Side-chain swaps in an antibody against a bacterial acylphosphatase

The starting design is an antibody Fv whose heavy and light variable domains sit together against the loops of a bacterial acylphosphatase.

Target sequence: MTTVRILISGFVQGVGFRHFIKSNAQSLNLTGWVKNIPGGNVEANIQGDEKNIESLIALCKKGPFLSEVENIEVEKNNDSERFDKFEILK

Starting design: VH: EVQLVESGGALVQPGRSLRLSCAASGFTFSKTGMHWVRQAPGKGLEWVSGIKAFNGMAGYADSVKGRFTISRDNAKNSLYLQVNSLRAEDTALYYCVKRNPGITVDGIKVLVMDYWGQGTLVTVSS VL: DIVMTQFPLSLPVTPGEPASISCRSSQSLVYDDELTQLDWYLQKPGQSPQLLIYLVSNRFSGVPDRFSGSGSGTDFTLKISRVEAEDVGVYYCMQSVDLYTFGQGTRLEIK

Predicted complex (target, then binder):
């Protein structure tokens, strides 16, 4: 059980990125959250099997078709908080 | 100045293939998403395919999926569309279109189709 | 697939008068609090399409301020406050939420 925080920058808001992440996270049995942050970036906190997290990050590097991803920062999260689902935060 | 010049359109029989080309200049091609949009004679606009600047990810309209292949050559500043198994309904003027990577709305980066070429005509007729 | 429907399909106008073109999508062009992905294009006679309005209401560079866009959800409007002869052509709305779909076009003509 691993938790990872990612920050996605580029042309990533207004292109369905949060729903792209949620859908793929659910398919990969991952929990956590995703949100748009001020300044145009997308932030996610992803919890689950490390190989599935790596798969989700690889999908995020591609992004939904309408996006252009310029960079992804990845950070392991030592927080012990547990998530039961993957949700979009406001 | 932005220029997009399409070529490769021709009159062909159904089931044949063509390779459409678009020569681009006046912008950084390698950082720009590109699209093909077509317009049948006397009809409206139909998006056909697009290819991202980064990673080359491609998307296709259902009407052409499996038959058309978009590609790009950043060294030649060129966009291509391989159009296979052509049908009468593929008859159209095919436009090369670029996305504008330099637009922001309230600090959020957005992508819009901002410049269109003159088109190259594909006619599929028996 | 998202279907884009324009009304009217043909719009004869007198020069100097306002014009209004409607565009309706078969489903919302907004995912939660994301930007609304609706653009407007003009194709003048014998020319390629050109971008007029992006994201509902933002005028593209060089577009006169007599053009304005509005709407939300599924219902959108392009307005021309005072039609000029150079405004003739076919106007298309386009969604970019699920790939790209254009409306069928509205032909603006001087009567």
């Amino acid at each position: 059980m691993t938790t990872v925080r990612i920050l996605i920058s580029g042309f990533v808001q207004g292109v369905g990125f949060r729903h792209f992440i949620k859908s793929n996270a659910q398919s990969l049995n991952l929990t956590g959250w995703v949100k748009n942050i001020p300044g145009g970036n997308v932030e996610a906190n992803i919890q689950g099997d490390e190989k599935n997290i790596e798969s989700l990050i690889a999908l995020c590097k591609k992004g939904p078709f309408l996006s252009e991803v310029e960079n992804i920062e990845v950070e392991k999260n030592n927080d012990s908080e547990r998530f039961d689902k993957f949700e979009i935060l406001k | 100045e932005v220029q997009l010049v399409e070529s490769g359109g021709a009159l062909v029989q159904p089931g044949r293939s063509l390779r459409l080309s678009c020569a681009a200049s006046g912008f950084t091609f390698s950082k720009t998403g590109m699209h093909w949009v077509r317009q049948a004679p006397g009809k409206g606009l139909e998006w056909v395919s697009g290819i991202k600047a980064f990673n080359g990810m491609a998307g296709y309209a259902d009407s052409v999926k499996g038959r058309f292949t978009i590609s790009r050559d950043n060294a030649k500043n060129s966009l291509y569309l391989q159009v296979n198994s052509l049908r009468a309904e593929d008859t159209a003027l095919y436009y090369c279109v670029k996305r504008n990577p330099g637009i922001t709305v309230d600090g959020i980066k957005v992508l819009v189709m901002d410049y269109w070429g003159q088109g190259t005509l594909v006619t599929v007729s028996s | 697939d998202i279907v884009m429907t324009q009304f009217p399909l043909s719009l004869p106008v007198t020069p100097g008068e306002p014009a209004s073109i409607s565009c309706r999508s078969s489903q919302s062009l907004v995912y939660d609090d994301e930007l609304t992905q609706l653009d407007w294009y003009l194709q003048k006679p014998g020319q390629s399409p050109q971008l007029l309005i992006y994201l509902v209401s933002n005028r593209f560079s060089g577009v006169p301020d007599r053009f304005s866009g509005s709407g939300s959800g599924t219902d959108f409007t392009l307005k021309i406050s005072r039609v000029e002869a150079e405004d003739v052509g076919v106007y298309y709305c386009m969604q970019s939420v699920d790939l790209y779909t254009f409306g069928q076009g509205t032909r603006l003509e001087i009567k």

Residues are numbered sequentially along each chain, not by an antibody convention. All structures and outcomes here are computed rather than measured, so the predicted effects on binding may be mistaken.

Heavy-chain CDR-H2 lies along the target's stretch from Lys62 to Glu68, where heavy-chain Lys52 hydrogen bonds to the backbone. Target Phe65 and Leu66 meet hydrophobic residues from both chains. CDR-H3 covers target Phe11 and forms salt bridges with Glu68 and Glu70, while the acidic light-chain CDR-L1 faces target Gly14, Arg18 and His19. Each mutant is built on, and compared with, the best design so far, called the working design.

Under heavy-chain F54Y with light-chain E34D and S96N, interaction with the target is predicted to be about the same. Heavy-chain Tyr54 keeps the backbone hydrogen bond to target Glu68 and also leans against that residue. The shorter light-chain Asp34 retains the salt bridge to target Arg18 but trades Gly14 for a hydrogen bond to Asn36. Light-chain position 96 still only grazes target Leu66. Gains and losses may cancel, and the swaps are not kept.

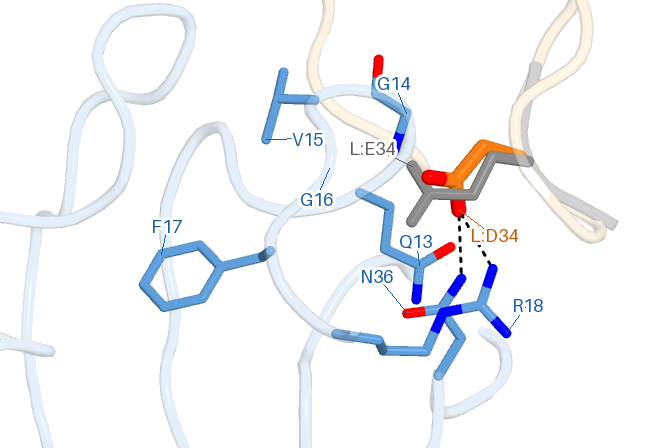
Light-chain E34D near target Gly14, Arg18 and Asn36, with the old side chain gray, the new one orange and target residues blue. These views use one predicted model apiece and draw its polar contacts as dashes; the text goes by what most predictions agree on, which may be fewer bonds.

Heavy-chain V110D, within CDR-H3, strongly disfavors predicted binding. Both valine and aspartate merely brush target Phe11, but their neighbors shift. Heavy-chain Lys109 loses its salt bridge to target Glu70, Leu111 leaves Glu68 for Val15 and Leu66, and Met57 comes off Phe65. An added charge may unsettle a loop that lies on a hydrophobic patch with acidic residues nearby.

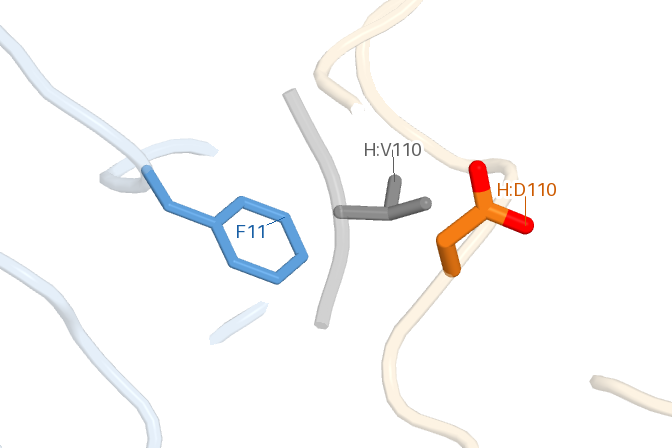
Heavy-chain V110D beside target Phe11.

Our model suggests that heavy-chain F54S has little effect on recognition of the target. Serine preserves the backbone hydrogen bond to target Glu68 and adds another through its hydroxyl. The ring appears dispensable, probably because this position works through its main chain. The working design stays as it is.

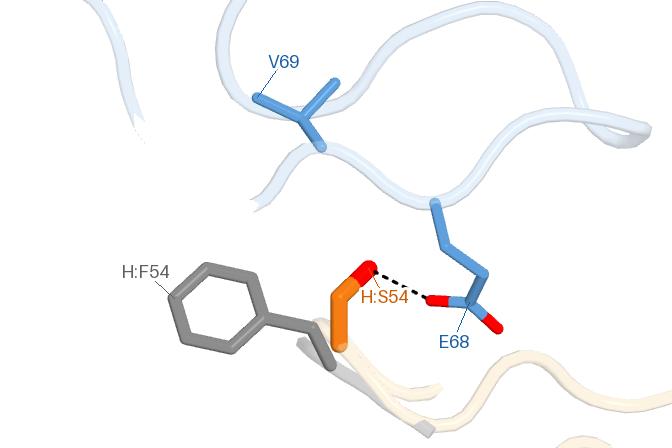
Heavy-chain F54S beside target Glu68 and Val69.

With heavy-chain F54W and light-chain D33L and E34A, the modelled bond with the target is weaker than in the working design. Tryptophan keeps the backbone link to target Glu68. Both light-chain swaps, however, remove salt bridges to target Arg18, Ala34 lets go of Gly14, and light-chain Asp32 loses its hydrogen bond to His19. Stripping the acids opposite an arginine is the likeliest cause, though the swaps are not separated.

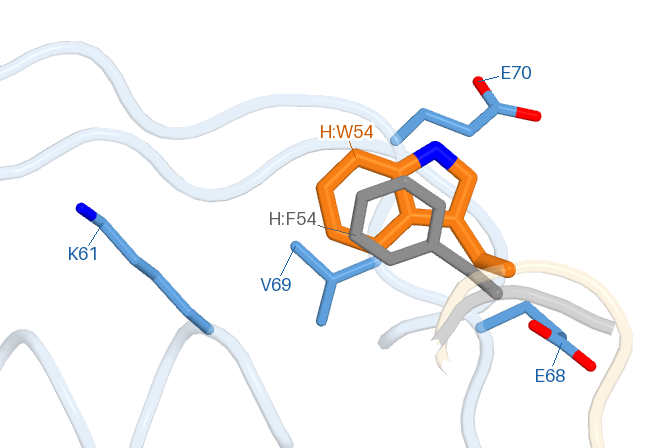
Heavy-chain F54W near target Lys61, Glu68 and Glu70.

Introducing heavy-chain A58T, N100D and K109R is expected to leave binding roughly intact. Arginine does the lysine's job, lying against target Phe11 and pairing with Glu70, and also reaches Gly10. Heavy-chain position 58 stays at the fringe of target Phe65, and position 100 stays out of regular contact. The chemistry at the interface changes little, and the mutant is set aside.

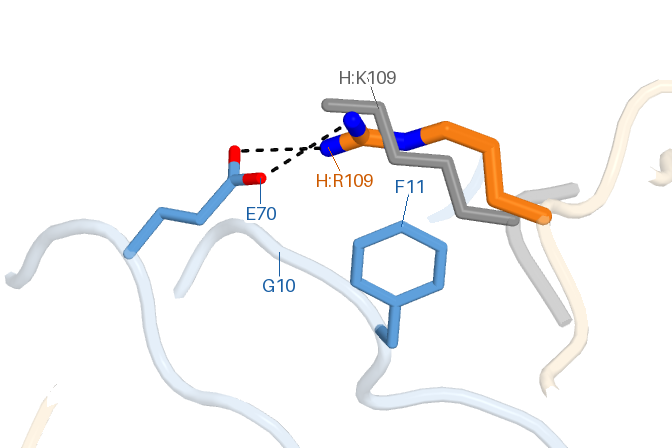
Heavy-chain K109R with target Gly10, Phe11 and Glu70.

Heavy-chain I108K: a worse predicted binder. The isoleucine only skims target Gln13 and Gly40, whereas the lysine rests against Gln13 and hydrogen bonds to it. Next door, however, heavy-chain Lys109 loses its salt bridge to target Glu70. Adjacent positive charges may disturb the loop, and an exposed hydrogen bond often gains little because it replaces one with water.

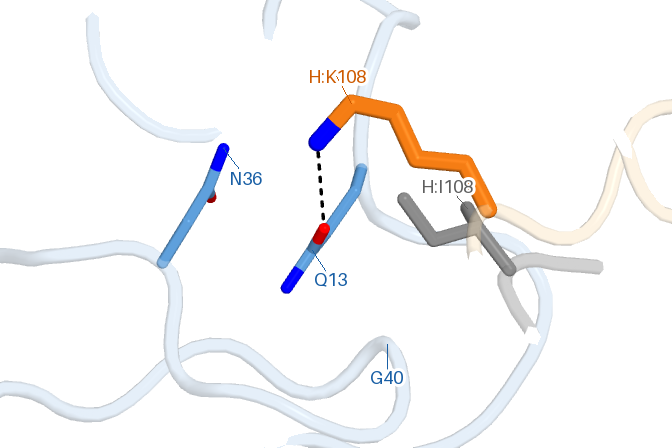
Heavy-chain I108K near target Gln13, Asn36 and Gly40.

Under heavy-chain M57Q, R99N and K109P, interaction with the target is predicted to be favored. Gln57 takes over the methionine's place against target Phe65, and Pro109 stays on Phe11. The salt bridges to target Glu68 and Glu70 disappear, as does the hydrogen bond from heavy-chain position 99 to the Leu66 backbone, so the contacts do not readily explain the gain. Proline may stiffen CDR-H3, or shedding charges may make the surface cheaper to bury, but no swap can be credited alone. This mutant becomes the working design, and in its model light-chain Asp33 and Glu34 have loosened from target Arg18.

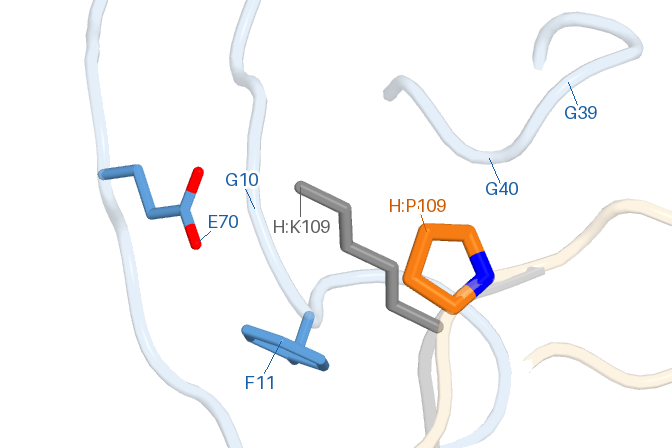
Heavy-chain K109P near target Phe11, Gly39 and Glu70.

Heavy-chain A58T with light-chain D33L and Y100G strongly disfavors predicted binding, and the model can no longer place the antibody with confidence. Beforehand, heavy-chain Ala58 and light-chain Asp33 make only glancing contacts, while light-chain Tyr100 lies against target Leu66. Removing that ring is a plausible culprit, since glycine leaves a gap and loosens the backbone, but without a reliable structure this remains a guess.

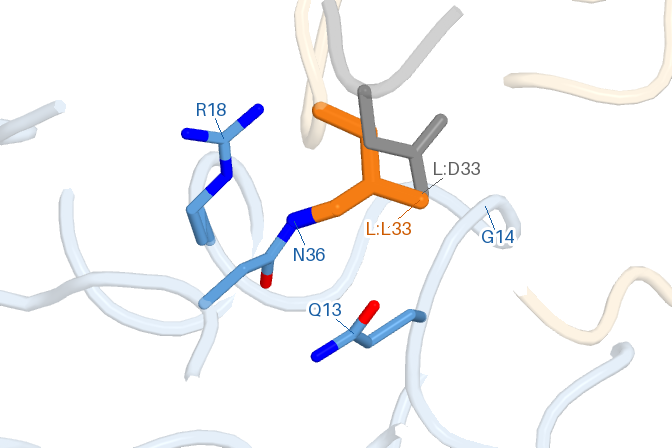
Light-chain D33L with target Gln13, Gly14, Arg18 and Asn36.

Our model suggests that heavy-chain A58L and G59L with light-chain D33L hinder recognition of the target. Heavy-chain Leu59 now presses on target Phe65, while Leu58 makes no lasting contact. Heavy-chain Gln57 loses Phe65, and light-chain Tyr100 moves onto it from Leu66. Light-chain Leu33 drifts from target Arg18 toward Lys90. The added bulk may displace existing partners of Phe65, although the lost acid could also contribute.

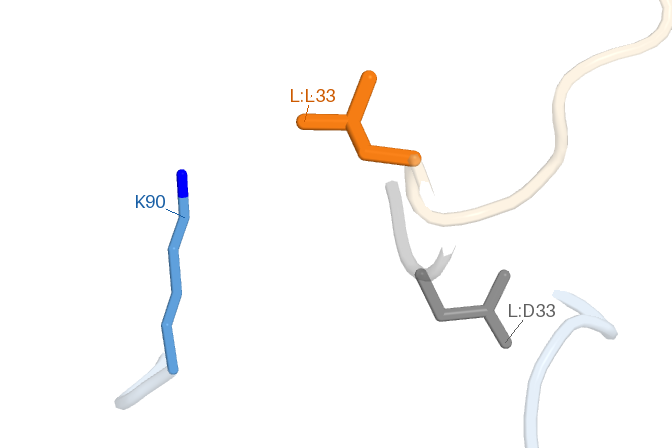
Light-chain D33L near target Lys90, with the old binder laid onto the new pose.

With heavy-chain P101L and G107D and light-chain Y100L, the computed bond with the target is weaker than in the working design. Heavy-chain Leu101 has only a faint hold on target Phe11, where proline sits snugly, and Asp107 merely skirts Gly39 and Gly40. Light-chain Leu100 no longer reaches target Leu66. Thinner packing at both hydrophobic spots probably explains the decline, and suggests that shape matters as well as hydrophobicity.

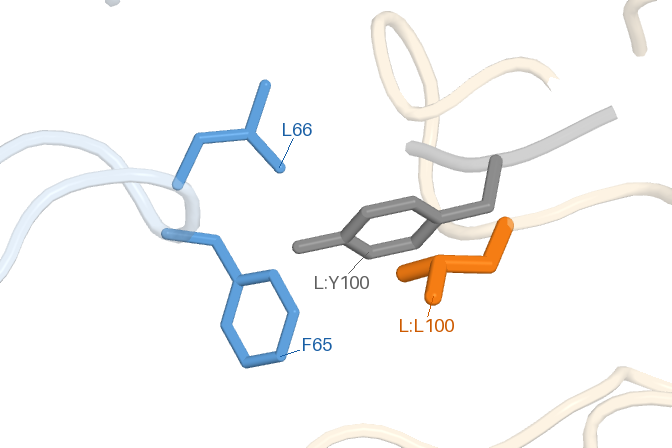
Light-chain Y100L beside target Phe65 and Leu66.

Introducing heavy-chain P101Y is predicted to leave binding about where it is. Tyrosine keeps the contact with target Phe11 and adds a hydrogen bond to Glu70. Either ring seems able to cover Phe11, and the extra polar contact brings no evident benefit, so proline stays.

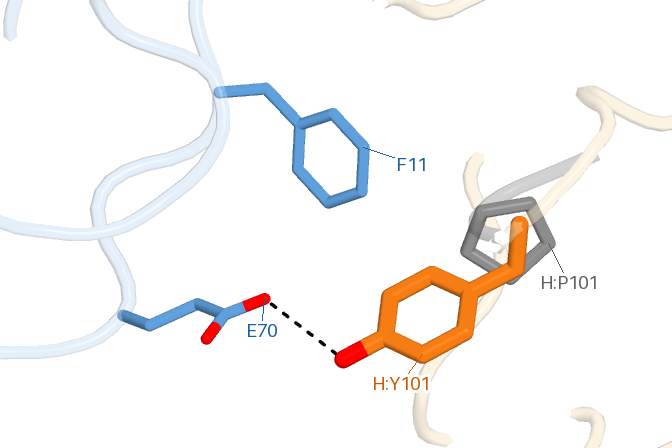
Heavy-chain P101Y with target Phe11 and Glu70.

Heavy-chain L111F: a much worse predicted binder. Phenylalanine touches target Phe11 and Glu68 just as leucine does, so its own contacts do not explain the drop. Elsewhere, heavy-chain Gln57 loses target Phe65 and light-chain Tyr100 gains it. The larger, rigid ring may fit this space poorly and nudge the interface out of position.

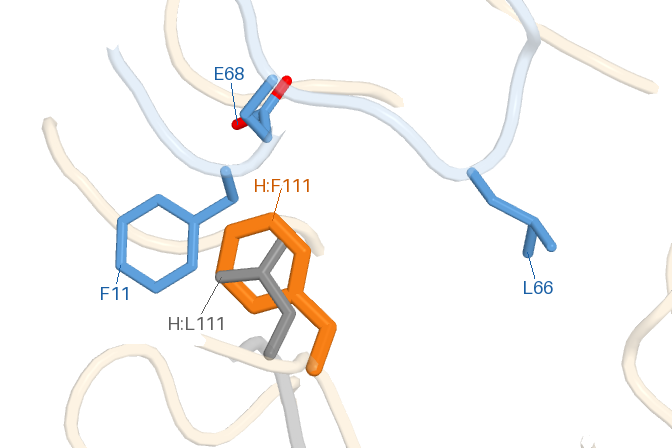
Heavy-chain L111F among target Phe11, Leu66 and Glu68.

Under light-chain Y100F, interaction with the target is expected to be essentially unaffected. Phenylalanine rests against target Leu66 as tyrosine does. The hydroxyl therefore seems unnecessary, and the earlier glycine and leucine mutants, though they carry other swaps, fit the idea that the ring is what counts. Tyrosine is retained.

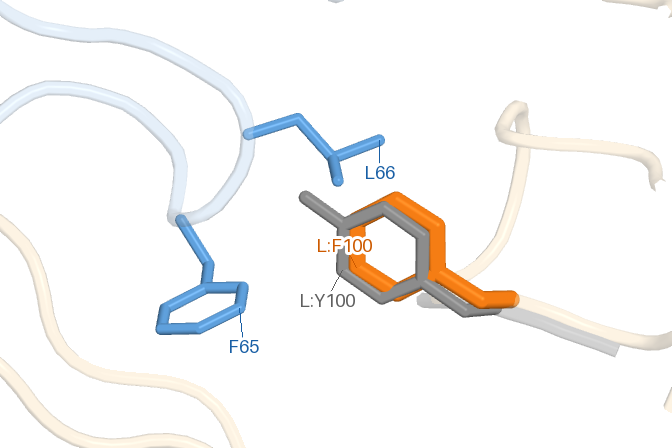
Light-chain Y100F beside target Phe65 and Leu66.

Heavy-chain N99L with light-chain E34D and V97F favors predicted binding. Light-chain Glu34 has no stable partner in the working design, whereas Asp34 nestles against target Gly14, hydrogen bonds to its backbone and to Asn36, and pairs with Arg18. Heavy-chain Leu99 remains away from the target, and light-chain Phe97 only brushes Leu66. The aspartate is the most visible change, but an earlier mutant containing it is neutral, so the other swaps or the altered background may matter. All three are carried into the working design.

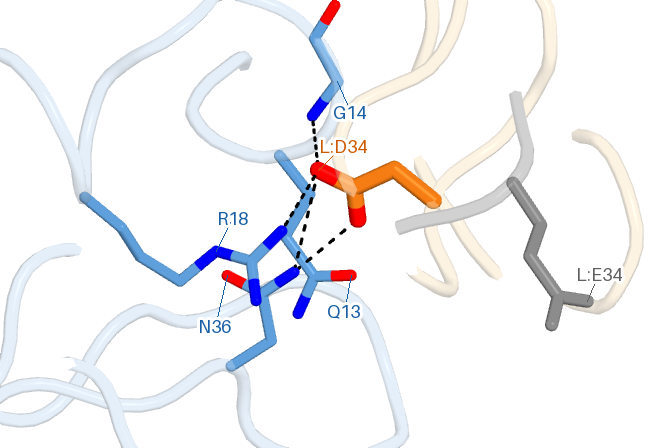
Light-chain E34D with target Gly14, Arg18 and Asn36.

Our model suggests that heavy-chain L111K with light-chain Y31L and D34E greatly hinders recognition of the target. Heavy-chain Lys111 keeps target Phe11 but loses Glu68, despite their opposite charges. Light-chain Leu31 holds target Val15 and Gly16 but falls short of His19, and Glu34 gives up all of the aspartate's contacts. Both chains lose part of their footing, which may account for the size of the drop.

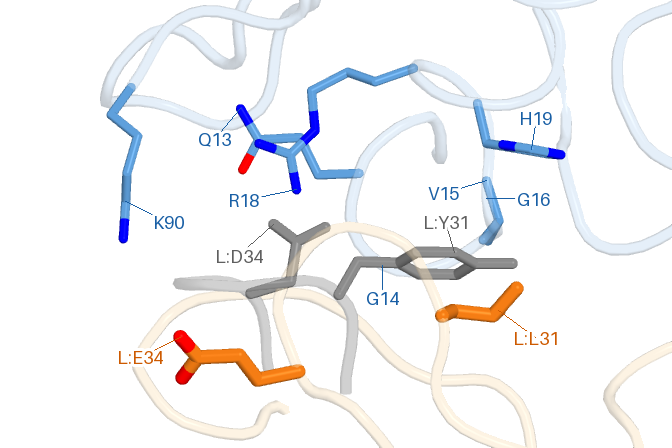
Light-chain Y31L and D34E near target Gly14, Gly16, Arg18 and His19.

With heavy-chain N100G and L111K and light-chain D32Y, the modelled bond with the target is weaker than in the working design. Light-chain Tyr32 settles against target His19 and Ile88, improving on the aspartate's slight contacts, and heavy-chain position 100 still makes none. Heavy-chain Lys111 again loses target Glu68. Burying a charge beside Phe11 is the suspect shared with the previous mutant, although it is not tested alone.

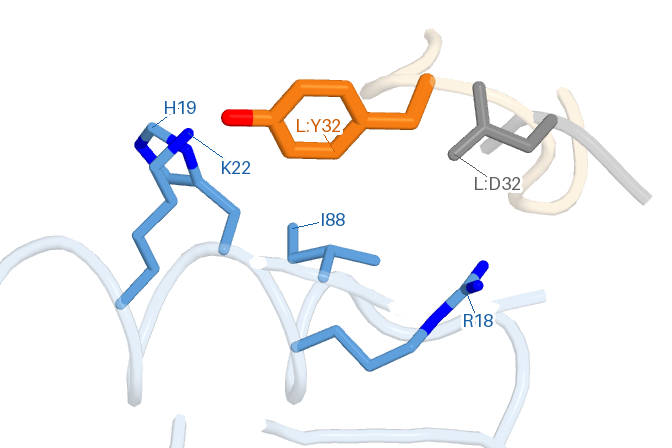
Light-chain D32Y near target Arg18, His19 and Ile88.

Introducing light-chain Q37R is predicted to raise binding. Arginine gives up the glutamine's hydrogen bond to the backbone of target Gly14, and light-chain Asp34 loses its links to Arg18 and Asn36. In return, heavy-chain Ile108 closes on target Gln13 and Gly39, and light-chain Tyr31 reaches Gly14. Light-chain Asp32 and Asp33 pair with Arg18 in this model. Since Arg37 hardly meets the target, the benefit is probably indirect, through a resettling of the loops. The swap joins the working design.

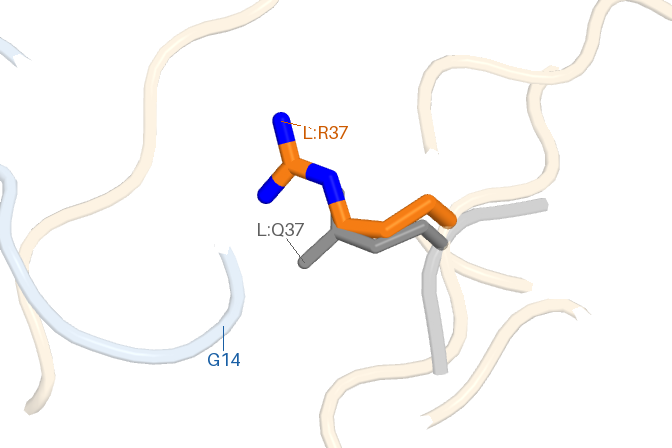
Light-chain Q37R beside target Gly14.

Heavy-chain K52N with light-chain Y31Q and L35Q: a worse predicted binder. Heavy-chain Asn52 bonds to the backbone of target Phe65 and Ser67 but lacks the lysine's reach to Lys62 and Pro64. Light-chain Gln31 loses target Val15 and His19, Gln35 retreats from Gln13 and Gly14, and the salt bridges to Arg18 vanish. New backbone hydrogen bonds from heavy-chain Asn55 and Gln57 apparently cannot make up for this.

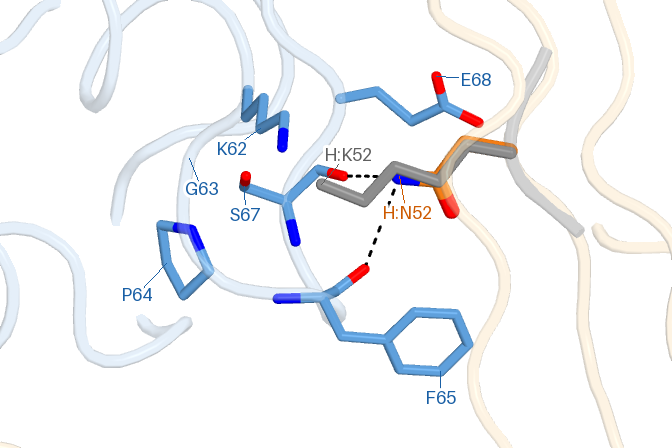
Heavy-chain K52N with target Lys62, Pro64, Phe65 and Ser67.

The best design overall carries heavy-chain M57Q, R99L (by way of asparagine) and K109P, with light-chain E34D, Q37R and V97F. It is predicted to bind far better than the starting design, and its interface is modelled with confidence.

Final design: VH: EVQLVESGGALVQPGRSLRLSCAASGFTFSKTGMHWVRQAPGKGLEWVSGIKAFNGQAGYADSVKGRFTISRDNAKNSLYLQVNSLRAEDTALYYCVKLNPGITVDGIPVLVMDYWGQGTLVTVSS VL: DIVMTQFPLSLPVTPGEPASISCRSSQSLVYDDDLTRLDWYLQKPGQSPQLLIYLVSNRFSGVPDRFSGSGSGTDFTLKISRVEAEDVGVYYCMQSFDLYTFGQGTRLEIK

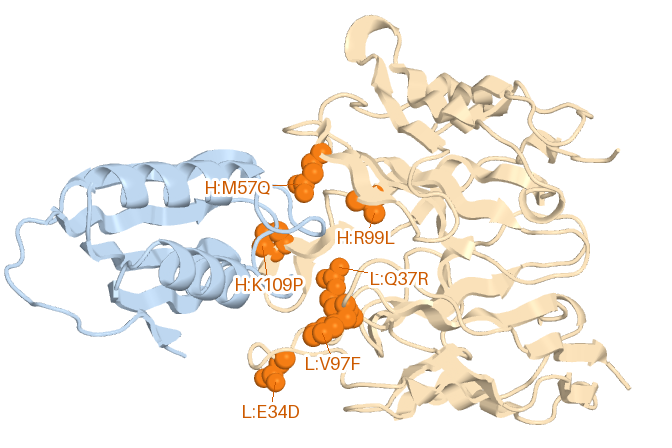
The final complex, with the target pale blue, the binder pale orange and side chains that differ from the start as orange spheres.

For this target, the predictions favor closely fitted cover for its hydrophobic residues. Target Phe11 takes leucine at heavy-chain 111, proline at 109, and proline or tyrosine at 101. Target Leu66 suits an aromatic ring at light-chain 100, while Phe65 is enclosed by heavy-chain His35, Trp47 and Gln57 and light-chain Leu99. Heavy-chain Lys52 supplies a long hydrogen-bond donor for the target backbone between Lys62 and Ser67. Heavy-chain 53 and 54 hold target Glu68 through their main chain, leaving some freedom in the side chain at 54.

Around target Gln13 to His19, the predictions favor tyrosine at light-chain 31, leucine at 35, arginine at 37, and acids in CDR-L1 to meet Arg18, though which acid does so varies. Salt bridges to target Glu68 and Glu70 appear dispensable. The predictions argue against aspartate at heavy-chain 110, lysine at 108 and phenylalanine at 111. Less certainly, because the swaps come in groups, they also discourage lysine at heavy-chain 111, extra bulk beside target Phe65, and loss of the ring at light-chain 100.